Mutating a nanobody against a CRAL-TRIO domain-containing protein

The target is a CRAL-TRIO domain-containing protein from Euteleosteomorpha: MSVLEPFLRVLSHGGYYGDGMNDIIVFSSCYLPANSLENYQYVMDNLFRYVVGTLELMVTENYVIVYLCAGGQKDKVPGIGWLRECYTTIDRRLRKNLKGFYVVHPTWYIKALITIIKPFISSKFSRKLQFVDSLQDLSHLIPTEHVQIPDCVRQYDQKLSR

The starting nanobody and first template, numbered sequentially along its chain: QVQLQESGGGLVQPGGSLRLSCAASGSIPSNYVMGWYRQAPGKQREPVAISLSVTLGVYAEPVKGRFTISRDNAQNKVYLQMNSLKPEDTAVYYCWLLNVETLRESWGQGTQVTVSS

Backbone model:
Amino acid sequence: MSVLEPFLRVLSHGGYYGDGMNDIIVFSSCYLPANSLENYQYVMDNLFRYVVGTLELMVTENYVIVYLCAGGQKDKVPGIGWLRECYTTIDRRLRKNLKGFYVVHPTWYIKALITIIKPFISSKFSRKLQFVDSLQDLSHLIPTEHVQIPDCVRQYDQKLSR
Amino acid sequence: QVQLQESGGGLVQPGGSLRLSCAASGSIPSNYVMGWYRQAPGKQREPVAISLSVTLGVYAEPVKGRFTISRDNAQNKVYLQMNSLKPEDTAVYYCWLLNVETLRESWGQGTQVTVSS
């Protein structure tokens, strides 16, 4: 009966680094519901609560967020309202321990939006945002051996190396 | 609060041009950006172009080189010049405004663009 069960993999723990001092939290766009889903708004509202509540429980010390933008269909991009509520919650409740926010394979829209809003959001949050163009570049920032990279993201990344 | 009014849509043959216009009125934020989205029948509304400044815009890949976004800050207007139109550009085009301080969106009612022979 849980309408969320197919989508719980959107958020995962990618292991630790720095002697266990930094959690790696992974958000995977390609596991999001398609916007054609019946009851889409209801599912996304509950998914928001799951993501926020899980972040509050998963984070013990410092952490980084890896936002995997690619590998999904374009109908798997959350609306700006959903992303706004995530930002507001993280900035208000969870910012102190956030050490990095890596936006991997950003779309033109996500890149543009982040660039536009950066001067107007919390400077402590905005300094932690970083665009990452490849999985190889990501591996230079954090250890990725325990990050479960979705096949769709891996395939997308391989196309870019051509 | 903010009202957005589009104009300039219509029917055009492939290869033709249209210029969309949108005027913002009401309680206009001190810091905002404007842009254009479109929605084809049976598809999700998708971003087309965002005006970053009076002269600078960013574009979705299918429209790069064919569409140009521009702004008139004195009149709080945004324009979308659409050249070399294709049948796949057929959609309702929506004016969009983002308050960059609150991250809240405002939408116009849409204007139909139809590209058909």
């Amino acid at each position: 009966m849980s309408v969320l069960e197919p989508f719980l993999r959107v958020l995962s723990h990618g292991g630790y680094y720095g002697d266990g001092m930094n959690d790696i939290i992974v958000f995977s766009s390609c596991y999001l519901p398609a916007n054609s889903l019946e009851n889409y708004q209801y599912v996304m509202d509950n998914l928001f609560r799951y993501v926020v509540g899980t972040l509050e429980l998963m984070v013990t010390e410092n952490y980084v967020i890896v936002y995997l933008c690619a590998g999904g269909q374009k109908d798997k991009v959350p609306g700006i309202g959903w992303l706004r509520e995530c930002y507001t919650t993280i900035d208000r409740r969870l910012r102190k321990n956030l050490k990095g926010f890596y936006v991997v394979h950003p779309t033109w829209y996500i890149k543009a939006l982040i660039t536009i809003i950066k001067p107007f959001i919390s400077s402590k949050f905005s300094r932690k945002l970083q665009f990452v163009d490849s999985l190889q570049d990501l591996s230079h920032l954090i250890p990725t051996e325990h990050v479960q990279i979705p096949d769709c993201v891996r395939q997308y990344d391989q196309k870019l190396s051509r | 609060q903010v009202q957005l009014q589009e104009s300039g849509g219509g029917l055009v043959q492939p290869g033709g041009s249209l210029r969309l216009s949108c005027a913002a009125s009401g309680s206009i934020p001190s810091n905002y950006v404007m842009g254009w989205y479109r929605q084809a029948p049976g598809k999700q509304r998708e971003p087309v172009a965002i005006s970053l400044s009076v002269t600078l815009g960013v574009y979705a890949e299918p429209v790069k080189g064919r569409f140009t976004i521009s702004r008139d800050n004195a009149q709080n207007k945004v324009y979308l010049q659409m050249n070399s139109l294709k049948p796949e550009d057929t959609a309702v085009y929506y004016c969009w405004l983002l308050n960059v301080e609150t991250l809240r969106e405002s939408w116009g009612q849409g204007t139909q663009v139809t590209v058909s022979s």

All structures and binding effects here are computed predictions, not experimental findings.

With L98F/R104K, is binding to the target tightened or loosened?

Result: Loosened, by the look of the prediction. In CDR3, Phe98 keeps leucine's contact with target Ile80 and adds Ile117, while Lys104, like arginine, puts a positive charge against target Arg84. The added contact does not explain the decline, and the template stays.

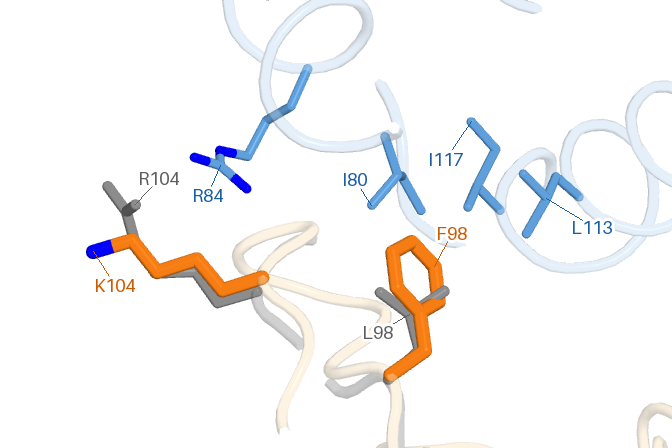
L98F/R104K beside target Ile80, Arg84, Leu113 and Ile117, with old side chains gray, new ones orange and target residues blue. These views use one predicted model apiece and draw its polar contacts as dashes; some don't hold up in repeat predictions, and the text doesn't count them.

Will the target be bound less tightly after N31A/R104S?

Result: Yes, far less tightly, as modelled. The template's Asn31, in CDR1, rests on target Phe120, and its Arg104 on target Arg84. Shortening both may remove that support, but the variant cannot be placed reliably on the target.

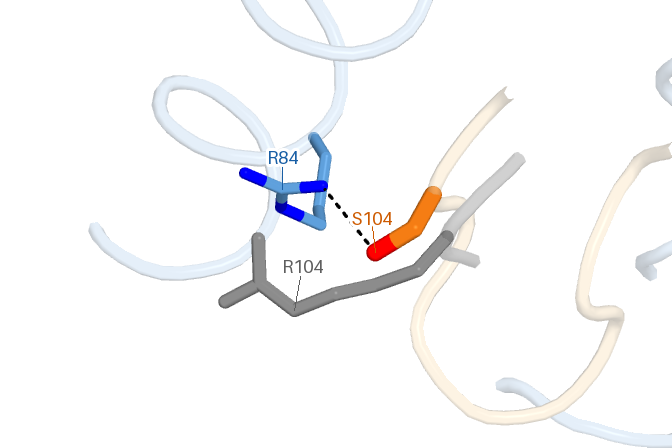
R104S beside target Arg84.

How should L103I/R104Y bind relative to the template?

Result: Better, the prediction says, and this becomes the template. Ile103 keeps leucine's backbone hydrogen bond to target Arg84 and its packing against Arg84 and Ile117. Tyr104 still lies against that arginine but is neutral, which plausibly relieves repulsion. Binder Val100 also gains target Ile116, and binder Glu101 gains target Phe120.

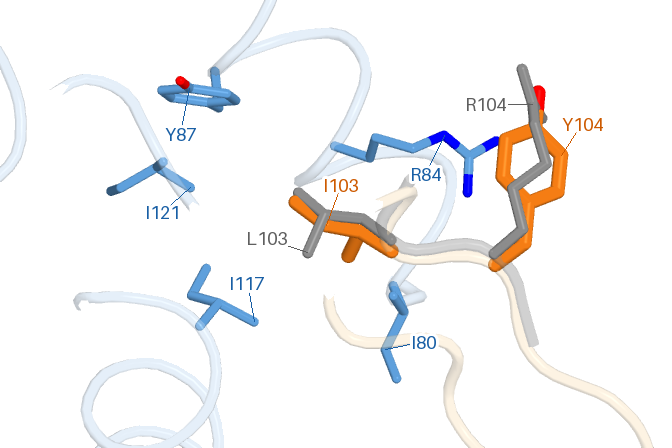
L103I/R104Y among target Ile80, Arg84, Tyr87 and Ile117.

What would you expect N31D/Y59F to do to binding, if anything?

Result: It is predicted to weaken it greatly. Asp31 still meets target Phe120, and CDR2 position 59 only grazes target Trp108 with either ring. A negative charge against a nonpolar ring may be costly, though binder Ile103 also loses target Ile117.

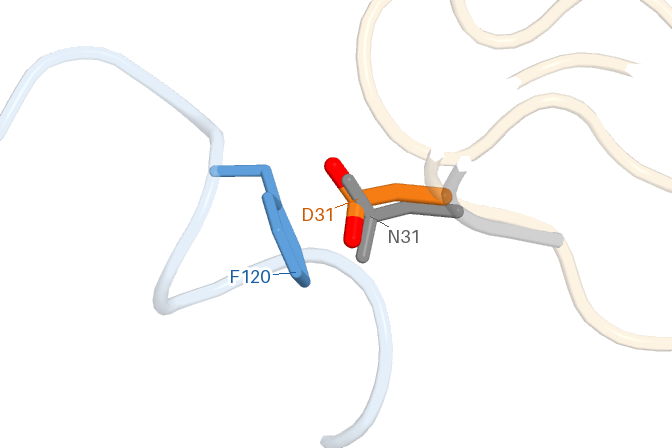
N31D beside target Phe120.

Does V58F/T102Y/E105D tighten or loosen binding?

Result: It tightens predicted binding, and all three mutations are carried forward. In CDR2, Val58 meets only target Trp108, whereas Phe58 also covers Ala112, Thr115 and Ile116, a largely nonpolar helix face that should suit a ring. Position 102 still skims target Arg84, and Asp105 keeps target Ile80. Phe58 is the likeliest contributor, though it is not tested alone.

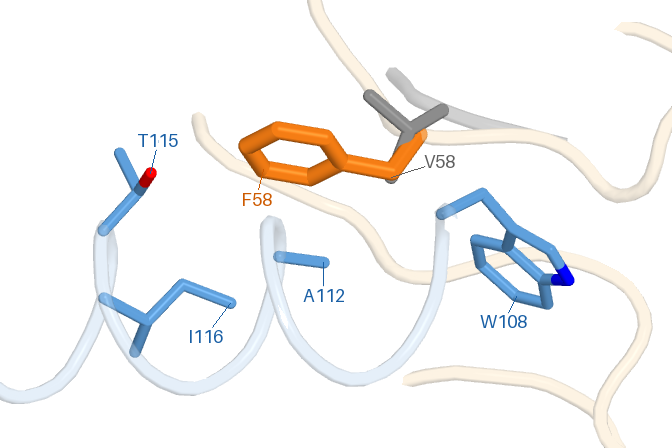
V58F beside target Trp108, Ala112, Thr115 and Ile116.

Will the hold on the target be weaker after V33S/V100A?

Result: Yes, it is computed to be much weaker. In the template, Val33 touches target Ile116 and Val100 touches target Phe120. Smaller side chains may leave this hydrophobic patch uncovered, but no dependable complex emerges to show it.

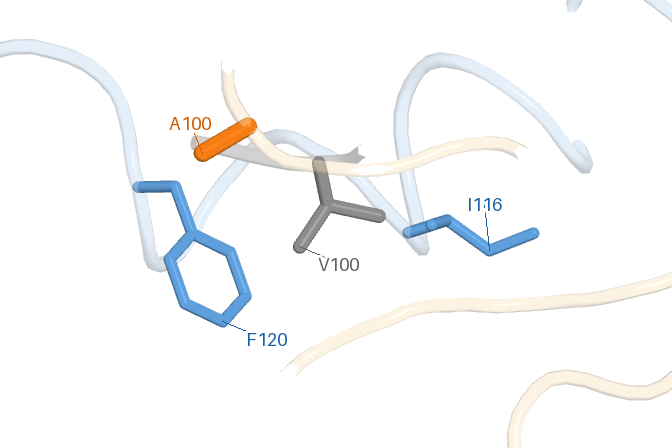
V100A overlaid on the template's pose, beside target Ile116 and Phe120.

Where would you place N31Y/E101S relative to the template?

Result: Below it in predicted binding. Tyr31 keeps asparagine's contact with target Phe120, but in CDR3 the short Ser101 hardly reaches that ring, where glutamate lies against it. Either the lost packing or the extra bulk at 31 could be responsible.

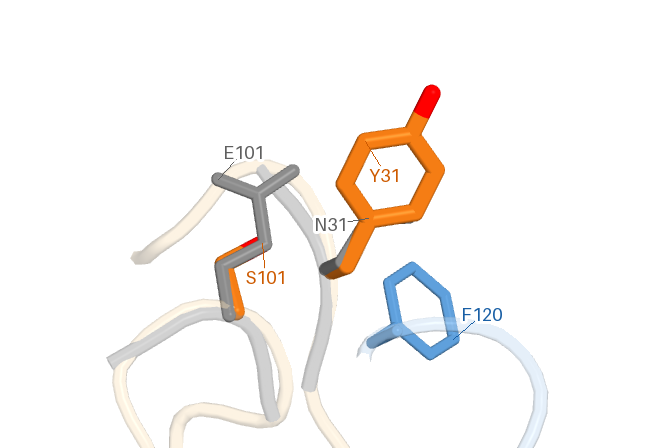
N31Y/E101S beside target Phe120.

What, if anything, should V100I/D105E do to binding strength?

Result: Weaken it sharply, according to the model. Ile100 keeps valine's contact with target Phe120 and adds Ile116 and Ile117, while position 105 stays on target Ile80. These contacts do not account for the drop; more packing need not mean a better fit.

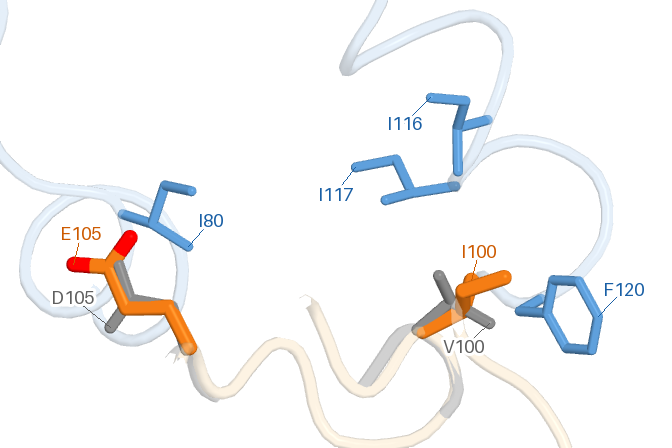
V100I/D105E among target Ile80, Ile116, Ile117 and Phe120.

With Y102E/Y104E, is binding tighter or looser?

Result: Seemingly neither in the prediction, so the template stays. Position 102 remains at the fringe of target Arg84, and Glu104 gives up tyrosine's packing there. No salt bridge appears, though general attraction to the arginine might offset the loss.

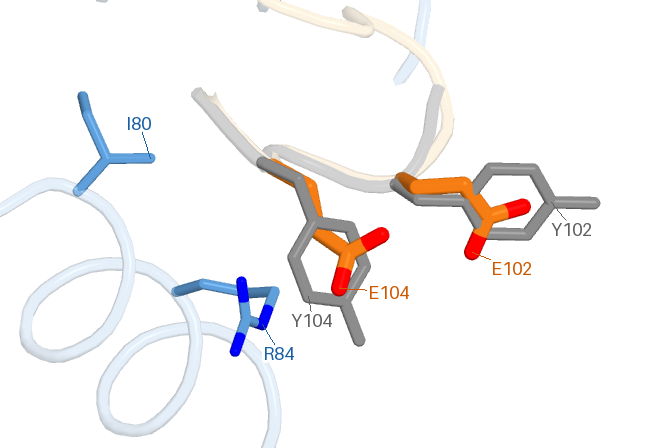
Y102E/Y104E beside target Ile80 and Arg84.

Will the target be held less tightly after N31W/Y102E?

Result: Yes, far less tightly in the model. Trp31 still meets target Phe120 and position 102 stays peripheral, but binder Trp96 loses target Ile80 and binder Tyr104 loses target Arg84. Since the previous variant tolerates Glu102, suspicion falls on the bulky tryptophan.

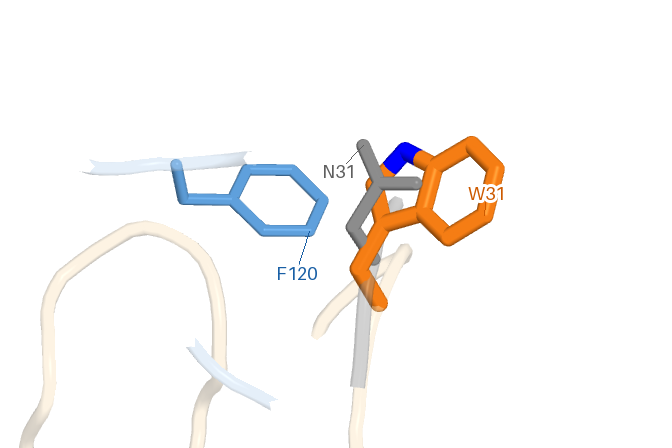
N31W beside target Phe120.

How is V33S/Y102T expected to compare with the template?

Result: Modelled binding improves, making this the template. Ser33 largely gives up valine's contact with target Ile116, and the restored Thr102, like tyrosine, only brushes target Arg84. Binder Leu98 gains target Ile116 as binder Phe58 lets it go, and binder Ile50 gains target Ala112, so repacking may explain the benefit. That Ser33 is tolerated also points to V100A as the trouble in V33S/V100A.

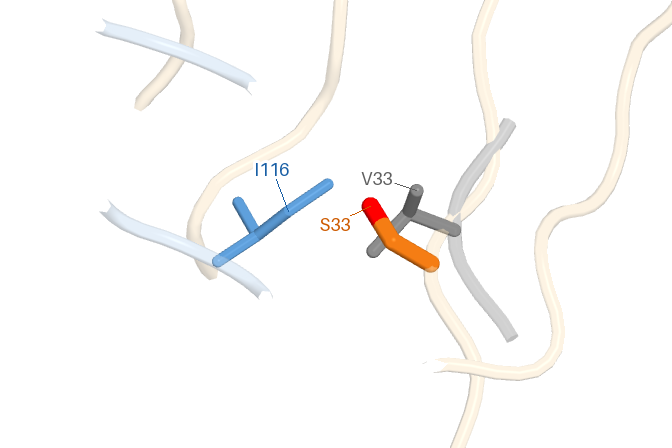
V33S beside target Ile116.

What effect on binding would you expect from T102D/I103L/D105G?

Result: A large predicted weakening. Asp102 remains marginal, and Leu103 keeps the backbone bond to target Arg84 while trading target Tyr87 for Ile117. Gly105, having no side chain, loses target Ile80, and binder Ile50, Trp96 and Leu98 shed contacts too. Glycine may make CDR3 too flexible, but its effect is not isolated.

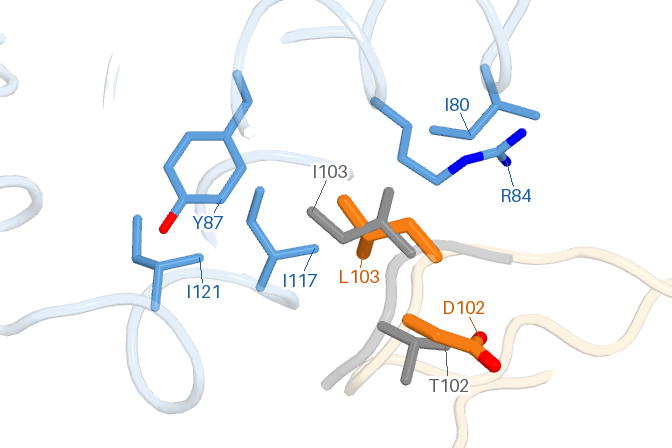
T102D/I103L among target Ile80, Arg84, Tyr87 and Ile117.

Is binding tightened or loosened by F58L/Y59S?

Result: Neither, as computed, and the template is kept. Leu58 holds target Trp108 and Ala112 and exchanges Thr115 for Lys111, while binder Leu52 picks up target Ala112 and Thr115, perhaps compensating. Position 59 scarcely reaches target Trp108 either way.

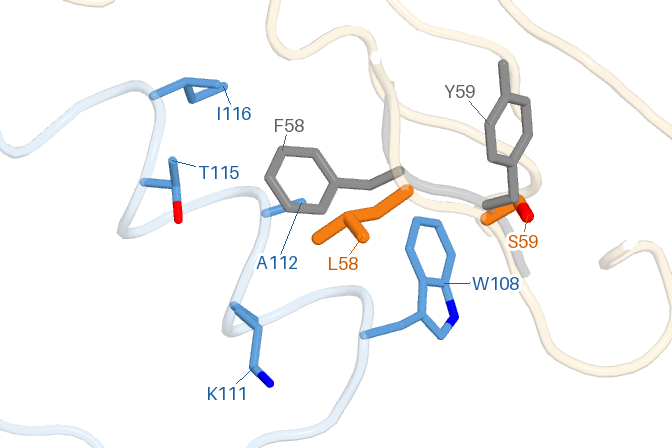
F58L/Y59S beside target Trp108, Lys111, Ala112 and Thr115.

Will binding be less tight after L52D/Y59Q/Y104V?

Result: Yes, much less, by prediction. In CDR2, Asp52 replaces a leucine at the edge of target Ile116, bringing charge to a nonpolar surface, and position 59 remains peripheral. Val104 loses tyrosine's packing on target Arg84, and binder Ile50 loses target Ala112. Both the charge and the lost packing could contribute.

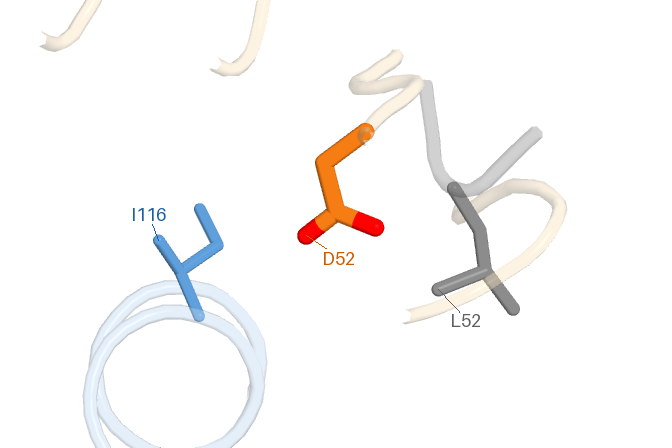
L52D beside target Ile116, with the template overlaid on the variant's pose.

How should S33N/L98I fare against the template?

Result: Its expected binding is greatly impaired. The template's Leu98 lies against target Ile116, which its Ser33 just grazes. A larger polar residue and a differently branched one may disturb that shared spot, but the modelled complex is too uncertain to tell.

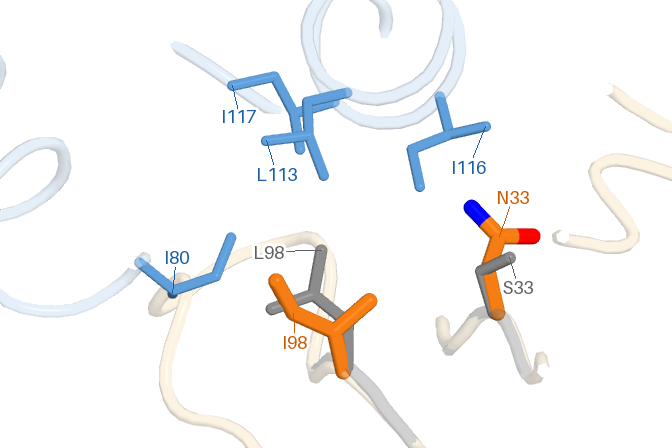
S33N/L98I overlaid on the template's pose, among target Ile80, Leu113, Ile116 and Ile117.

The best design overall carries V33S/V58F/L103I/R104Y/E105D and is predicted to bind far better than the start, with a confidently modelled interface: QVQLQESGGGLVQPGGSLRLSCAASGSIPSNYSMGWYRQAPGKQREPVAISLSVTLGFYAEPVKGRFTISRDNAQNKVYLQMNSLKPEDTAVYYCWLLNVETIYDSWGQGTQVTVSS

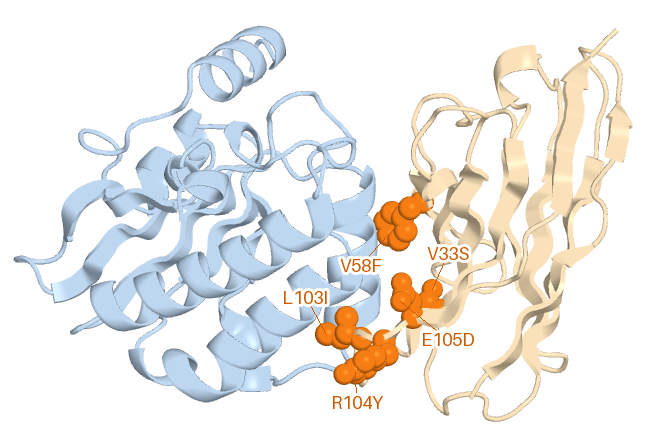
The final complex, with the target pale blue, the nanobody pale orange and side chains that differ from the start as orange spheres.

So what does this target want from a binder? The predictions favor nonpolar cover for its helical surface. Binder Pro47, Ile50, Phe58 and Ala60 gather around target Trp108, and leucine also appears to serve at 58. Binder Trp96 covers target Ile80 and Leu113, and binder Leu98 covers target Ile116. The framework adds polar anchors, never varied here: Tyr37 hydrogen-bonds to target Tyr109, and Glu46 forms a salt bridge with target Lys74.

At target Arg84, the predictions favor the backbone hydrogen bond from binder Ile103 and a neutral tyrosine at 104, with glutamate apparently tolerated there, while binder Asp105 stays against target Ile80. At target Phe120, they favor keeping binder Asn31, Val100 and Glu101. A small serine suits binder position 33, and 59 and 102 seem permissive. Although the mutations always come in groups, the predictions argue against replacing binder Asn31, Leu98 or Val100, and against a positive charge at 104, aspartate at 52 or glycine at 105.